A binder at this site has to cover exposed hydrocarbon on a helix, satisfy the charged and amide side chains around it, and find partners for the backbone of a neighbouring N-terminal loop. The target is a cytosolic protein from Bacillales, or possibly one domain of it, and the binder is an antibody Fv.

Target: MEYTYPIDVDWSQEEMVAVISFFNAIEAYYESQVERELLMIRYREFKQVVPGKADEKNMFNDFKQQSGYDSYQVVKQAKQNPDQKTLKNS

Starting Fv: VH: QVQLVQSGAEVKKPGASVKVSCKASGYTFTRYSMHWVRQAPGQGLEWMGRIDAGNGDTKYAPRLQDRVTMTRDTSTSTVYMELSSLRSEDTAVYYCARSTLMFYSFQYWGQGTTVTVSS VL: DVVMTQSPLSLPVTLGQPASISCKSSQSELPLLMALFLNWFQQRPGQSPRRLIYEASIRASGVPDRFSGSGSGTDFTLKISRVEAEDVGVYYCMQILQYPPTFGQGTRLEIK

Modelled complex:
């Protein structure tokens, strides 16, 4: 089945953009490549909408279940490799 | 790498049907939608519809919904588009393009299939 | 349906000079979301469309940095800083925010 982004219908347009933009960066990591700086900017903006770690974990698990893309690992790679300009799967 | 390979050119008479195939490789077929877009000679791009490759759900452009059918075969990773009751206005290049559910990114395109409808 | 209106429809350009293509959306209620779902495609003669820009401003992989996209709300622009011979073709904007996806009419770029 086609996957979806974990979004909340009560969010403002700005909040939806921040969350969807973050998951687009996760998709880019797996489907081609993503600039580390862009990913980290979008992750920080995502955290303004989803500040709690439990909510983040649930959203990451839900997205991974549907898409197969591991948002936690992508963010971890970005944080652990501050000198890498571009990130991609494998 | 992602590839979309379409079936060969078709020549049809008015009133006939055409069925174009699009074979996907290099990704998990059932996690994406496949879209069909056509282009008449010298004209722009027209979206025809999409099929969810995983569950088979379809959505068609209202102008075409009475004549278009999209199906897929998950065992061969292939999508089909069938257009019935062909008219000369259906002469076009038909493209398949992969998209995600919410973005319709059209990141990967097939090579195109020319369908010519002439009496 | 959301109407995407491009201008100009025909764009003759001298080699090495800049080019600019406008795309306007009839959808005005979701201006921040529209930019996220605004794409630009290039179609060279005899070829399939190729994605140039997604999210209004992000270059797709392999696209030269002389291509740039900008805009928000209802008004979007594709720019080529210095046109090269290989840039000949038709350029389309496309929105995917609202069903159905819709394309602009296309802008034919030619070297004069």
């Amino acid at each position: 089945m086609e996957y979806t982004y974990p979004i909340d219908v009560d969010w403002s347009q700005e909040e939806m953009v921040a969350v969807i933009s973050f998951f687009n960066a996760i998709e880019a990591y797996y489907e081609s490549q993503v600039e580390r700086e862009l990913l980290m900017i979008r992750y920080r903006e995502f955290k303004q909408v989803v500040p709690g770690k439990a909510d983040e974990k649930n959203m990451f698990n839900d997205f991974k279940q549907q898409s197969g893309y591991d948002s936690y690992q992508v963010v971890k790679q970005a944080k652990q490799n501050p000198d890498q300009k571009t990130l991609k799967n494998s | 790498q992602v590839q979309l390979v379409q079936s060969g050119a078709e020549v049809k008479k008015p009133g006939a049907s055409v069925k174009v195939s699009c074979k996907a490789s290099g990704y998990t077929f059932t996690r994406y939608s496949m879209h069909w877009v056509r282009q008449a000679p010298g004209q722009g791009l027209e979206w025809m519809g999409r099929i969810d490759a995983g569950n088979g759900d379809t959505k068609y452009a209202p102008r075409l919904q009475d004549r278009v059918t999209m199906t897929r075969d998950t065992s061969t990773s292939t999508v089909y588009m069938e257009l019935s009751s062909l008219r000369s206005e259906d002469t076009a290049v038909y493209y398949c393009a992969r998209s995600t559910l919410m973005f319709y990114s059209f990141q990967y395109w097939g090579q195109g299939t020319t369908v010519t409808v002439s009496s | 349906d959301v109407v995407m209106t491009q201008s100009p429809l025909s764009l003759p350009v001298t080699l090495g000079q800049p080019a600019s293509i406008s795309c306007k959306s009839s959808q005005s209620e979701l201006p921040l979301l529209m930019a996220l779902f605004l794409n630009w495609f290039q179609q060279r003669p005899g070829q399939s469309p190729r994605r140039l820009i997604y999210e209004a401003s992000i270059r797709a992989s392999g696209v030269p940095d002389r291509f740039s996209g900008s805009g928000s709300g209802t008004d979007f622009t594709l720019k080529i800083s210095r046109v090269e011979a290989e840039d000949v073709g038709v350029y389309y904007c496309m929105q995917i925010l609202q069903y159905p996806p819709t394309f602009g009419q296309g802008t034919r770029l030619e070297i004069k």

The structures and binding effects, however plausible, are computed rather than measured. Numbering runs sequentially along each chain, with no antibody scheme. Binder residues are marked heavy or light, and unmarked ones belong to the target. Each mutant is built on the incumbent, the best design so far.

The first mutant combines heavy Y32R with light L36W. The tyrosine hydrogen-bonds to E31 and Y69, and the leucine rests on V17 and I20. This binder is predicted to engage the target less tightly than the incumbent does. No reliable pose emerges, though an indole may be too bulky against the helix.

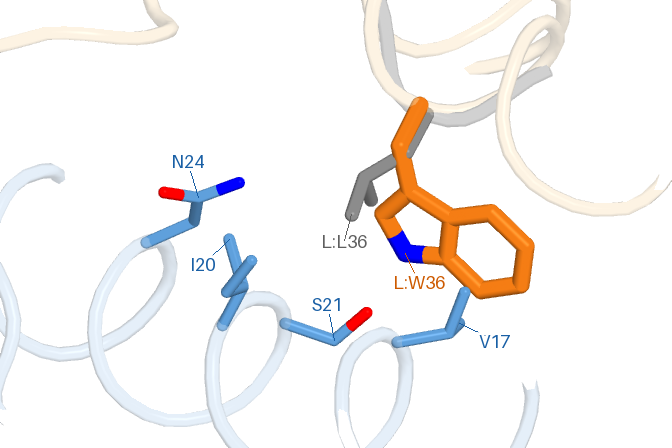
Light L36W overlaid on the incumbent's pose near V17, I20, S21 and N24, with the old side chain gray, the new orange and the target blue. These views use one predicted model apiece and draw its polar contacts as dashes; a bond that most other predictions lack is treated as absent in the text.

Heavy F103N and heavy Y108N remove rings that lie against N24 and graze E31, respectively. Computed binding comes out weaker than the incumbent's. The pose is uncertain, but lost aromatic surface is a reasonable suspect.

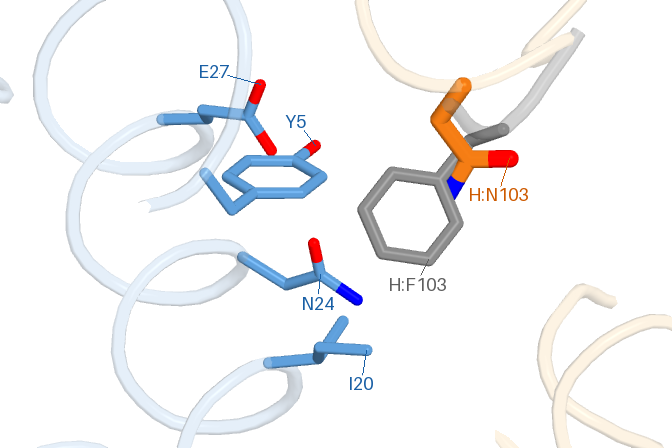
Heavy F103N on the incumbent's pose, with Y5, I20, N24 and E27.

Heavy L101H changes a leucine touching T4, while light L33Y changes one that covers Q13 and V17 and bonds to Q13 through its backbone. My prediction is that the pair weakens binding. Without a dependable pose, I can only suggest that a polar ring fits one of these leucine sites poorly.

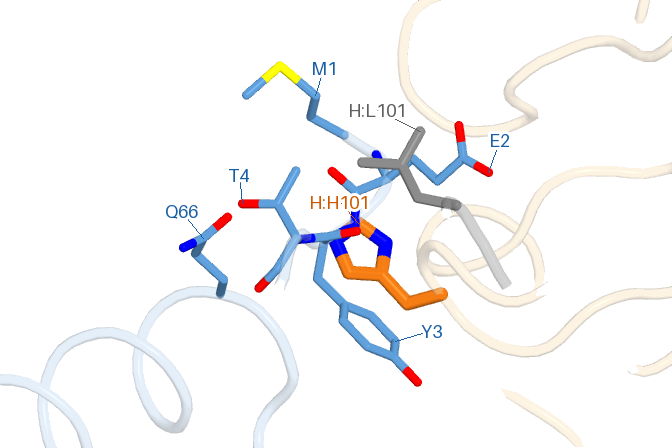
Heavy L101H on the incumbent's pose, beside M1 through T4 and Q66.

Light L32R replaces a leucine lying on Q13 and E14, and light E55T a glutamate that hydrogen-bonds to N24 and pairs with R42. The expected effect on affinity is detrimental. The new contacts are unresolved, but threonine cannot keep that salt bridge.

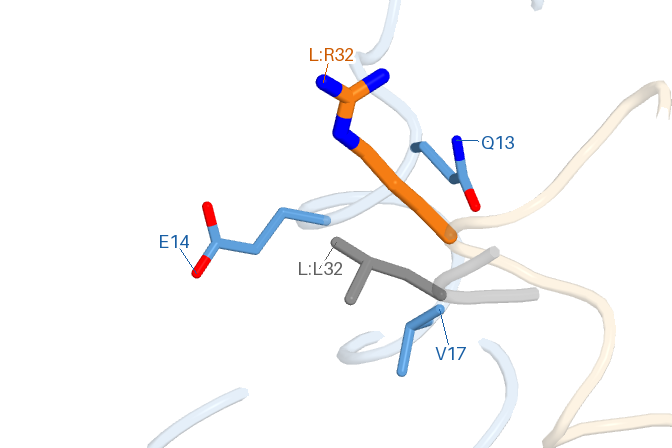
Light L32R on the incumbent's pose, facing Q13, E14 and V17.

Light L32T changes the same leucine, alongside light P31N at a proline that only brushes Q13. This mutant is predicted to bind about as tightly as the incumbent, which stays. The asparagine remains peripheral, while the threonine touches and hydrogen-bonds to Q13. Elsewhere, heavy T100 gains a bond to E27 and light L33 loses its bond to Q13, so gains and losses may cancel.

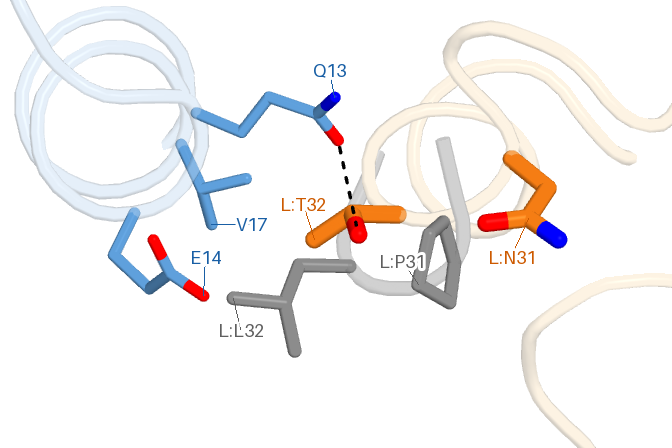
Light L32T and light P31N, with Q13, E14 and V17.

Heavy T100I and heavy F103T alter residues in contact with Y3 and N24, respectively. Modelled binding comes out weaker than the incumbent's, with no trustworthy pose. Losing either the hydroxyl or the ring could be responsible.

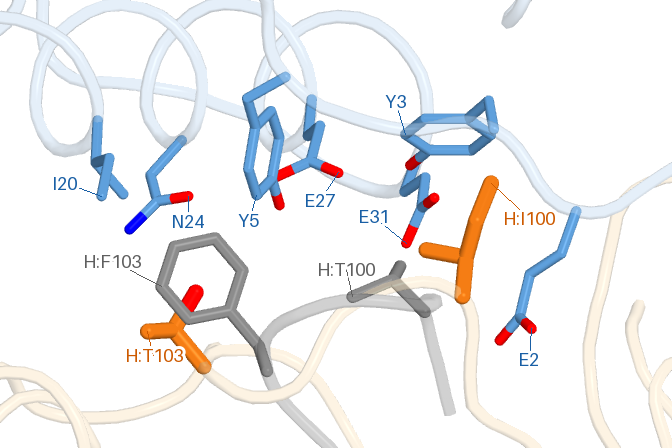
Heavy T100I and heavy F103T on the incumbent's pose, near Y3, Y5, I20, N24 and E27.

Heavy T100H changes that Y3 contact again, and light L33N replaces the leucine over Q13 and V17. I expect this to weaken binding greatly. The geometry is unsettled, but an amide would be a poor partner for valine.

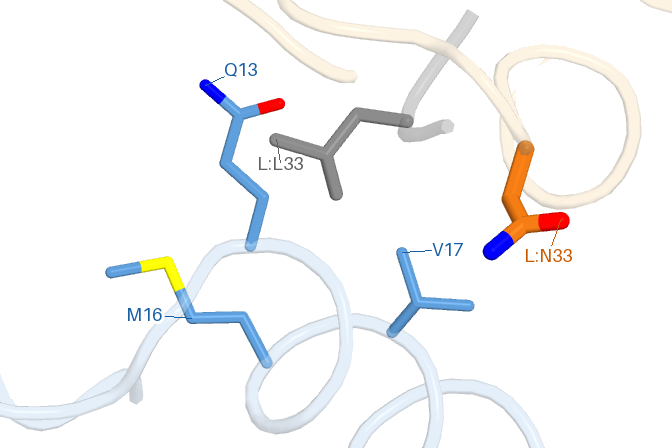
Light L33N beside Q13, M16 and V17.

Light L33N now comes with light P31Q, at the proline skimming Q13. The predicted effect on affinity is strongly detrimental, again without a reliable pose. Two large losses share light L33N, which suggests that the leucine matters, although neither isolates it.

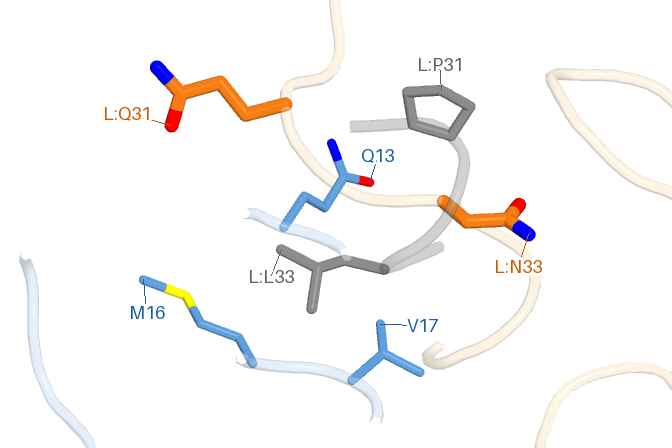
Light L33N and light P31Q on the incumbent's pose, with Q13, M16 and V17.

Heavy L101R replaces the leucine against T4, and light P101L a proline with no persistent target contact. This binder is predicted to engage the target far more tightly, and becomes the incumbent. The pose shifts: the arginine lies along Q66 and bonds to its backbone, while the new leucine grazes T4. Heavy K59 gains a salt bridge to E2 and heavy T100 a hydrogen bond to E27, as CDR-H1 gives up bonds to M1, E2 and S67. The reseating may explain the gain, but either replacement could drive it.

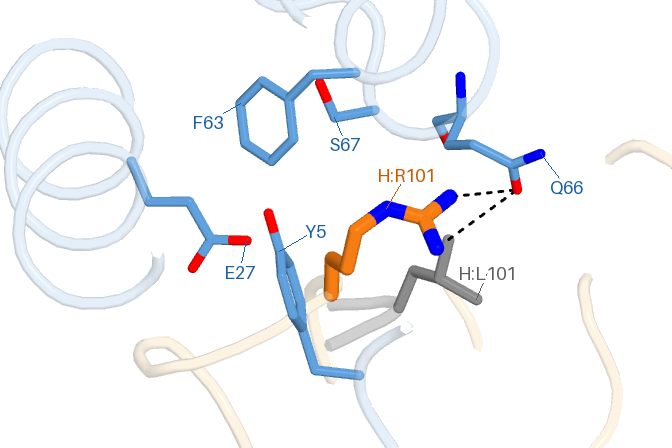
Heavy L101R near Y5, E27, F63, Q66 and S67, with the old binder laid onto the new pose.

Heavy R101T removes that arginine from Q66, and heavy F103Q replaces a residue that now touches N24 and bonds to E27 through its backbone. Computed binding comes out far weaker than the new incumbent's. No pose is secure, but this is another loss involving a polar substitute for heavy F103, so I suspect the ring is needed.

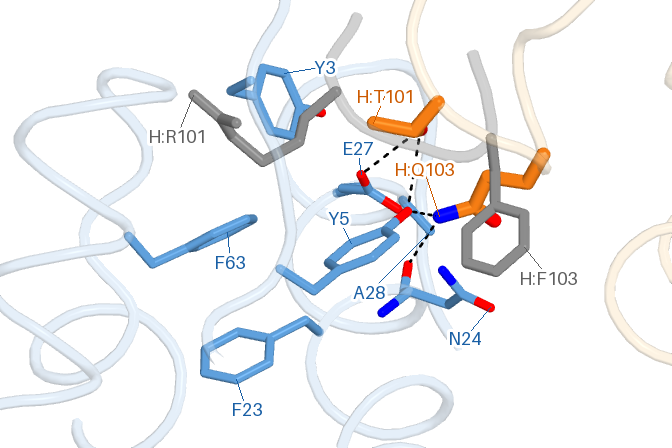
Heavy F103Q and heavy R101T among Y5, F23, N24, E27 and F63.

Heavy Y104K removes a tyrosine that contacts E31 and hydrogen-bonds to S32, while light F37M removes a ring set against Y5 and I20. My prediction is that binding weakens sharply. The mutant cannot be placed with confidence, but flexible chains may substitute poorly for flat rings.

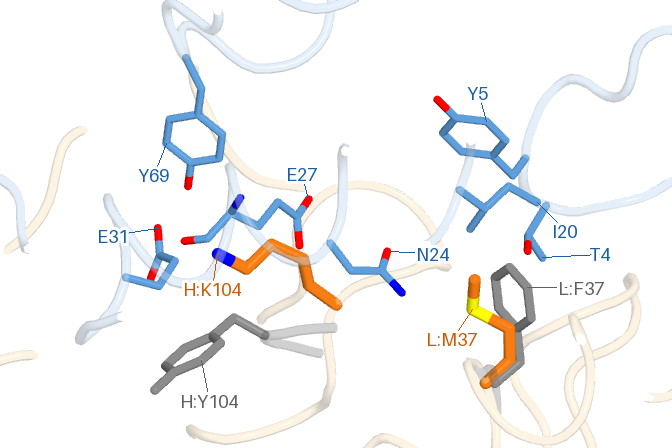
Heavy Y104K and light F37M on the incumbent's pose, near Y5, I20, E27 and E31.

Heavy Y32T shortens the tyrosine bonded to E31, and heavy F106L changes a residue with no lasting target contact. The expected effect on affinity is beneficial, and both replacements carry forward. Neither new side chain steadily touches the target. Heavy M102 gains P6 and heavy Y104 trades its packing against E31 for T4, hinting that CDR-H3 resettles, but the contacts do not really explain the gain.

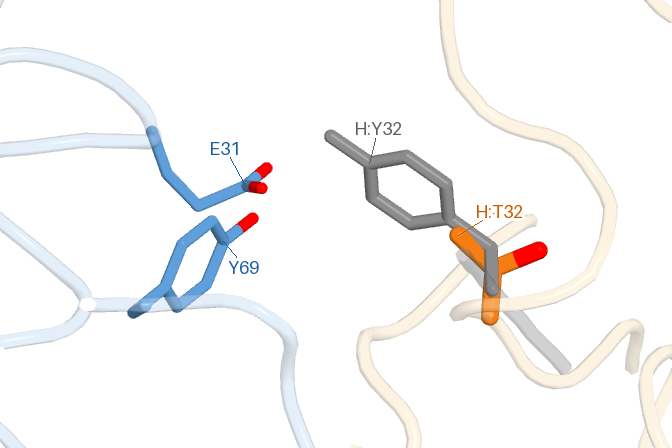
Heavy Y32T with E31 and Y69.

Light L30H replaces a leucine spanning Y3 and Q13, and light E55R reverses the charge beside N24 and R42. This mutant is predicted to bind far less tightly than the incumbent. There is no dependable pose, but repulsion from R42 is plausible, and the earlier mutant lacking this carboxylate also fares badly.

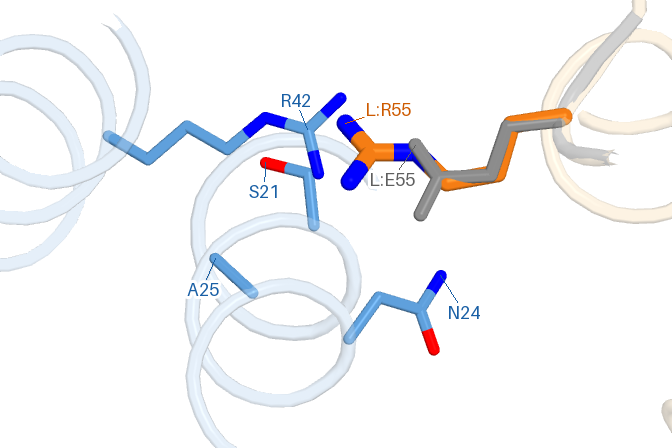
Light E55R on the incumbent's pose, with S21, N24, A25 and R42.

Heavy R98H changes the salt-bridge partner of E31, and light L32M the leucine on Q13 and E14. Modelled binding comes out far weaker than the incumbent's, and the pose is unresolved. Since light position 32 accepts threonine in an earlier mutant, I lean toward blaming the histidine, which is short and mostly neutral.

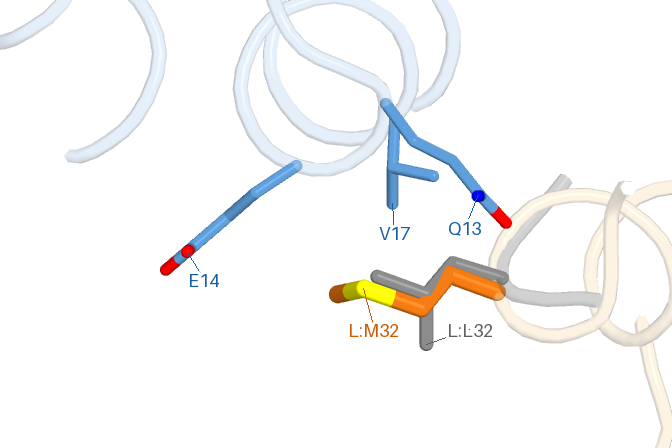
Light L32M beside Q13, E14 and V17.

Heavy R101L restores leucine in place of the arginine bonded to the Q66 backbone, and light I96Y changes a residue whose own backbone bonds to T4. I expect the pair to strengthen binding, and it becomes the incumbent. The tyrosine keeps the T4 bond, while the leucine scarcely reaches Q66. These contacts leave the gain unexplained, but the arginine appears dispensable in this background.

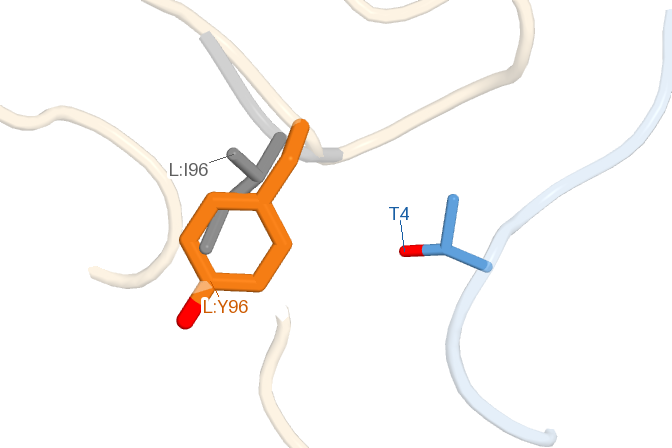
Light I96Y next to T4.

This is the best design of the series, predicted to bind far better than the start. It carries heavy Y32T, heavy F106L, light I96Y and light P101L.

Its sequence: VH: QVQLVQSGAEVKKPGASVKVSCKASGYTFTRTSMHWVRQAPGQGLEWMGRIDAGNGDTKYAPRLQDRVTMTRDTSTSTVYMELSSLRSEDTAVYYCARSTLMFYSLQYWGQGTTVTVSS VL: DVVMTQSPLSLPVTLGQPASISCKSSQSELPLLMALFLNWFQQRPGQSPRRLIYEASIRASGVPDRFSGSGSGTDFTLKISRVEAEDVGVYYCMQYLQYPLTFGQGTRLEIK

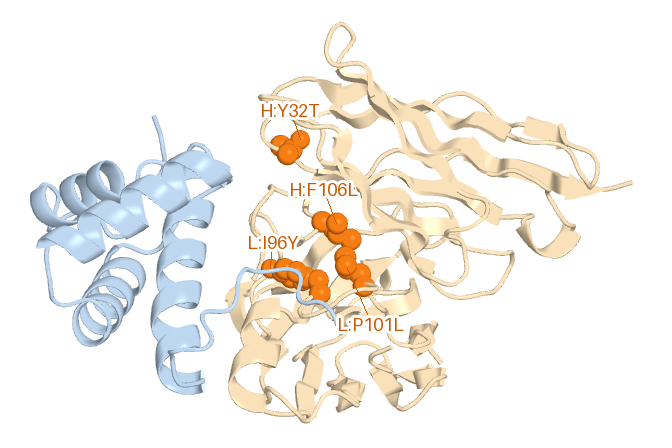
The final complex, with the target pale blue, the binder pale orange and the side chains that differ from the start as orange spheres.

The predictions favor a hydrophobic centre. Heavy F103 supplies a ring among Y5, I20, F23, N24 and F63, supported by heavy M102 and light F37, while heavy Y104 covers T4. Along the helix, aliphatic side chains suit light L30, L33 and L36, which together cover Q13, M16, V17 and I20. Light positions 31 and 32 seem more permissive.

Around that centre, the models favor complementary charges: heavy R98 with E31, heavy K59 with E2, and light E55 with R42. Heavy T100 offers a hydrogen bond to E27, and light Y96, L97 and Y99 hold E2 and T4 through their backbones. The changes to avoid are polar replacements at heavy F103 or light L33, loss of the charges facing E31 and R42, and probably bulky rings at the helix-facing leucines. Because the replacements all come in pairs, each of these preferences remains an inference.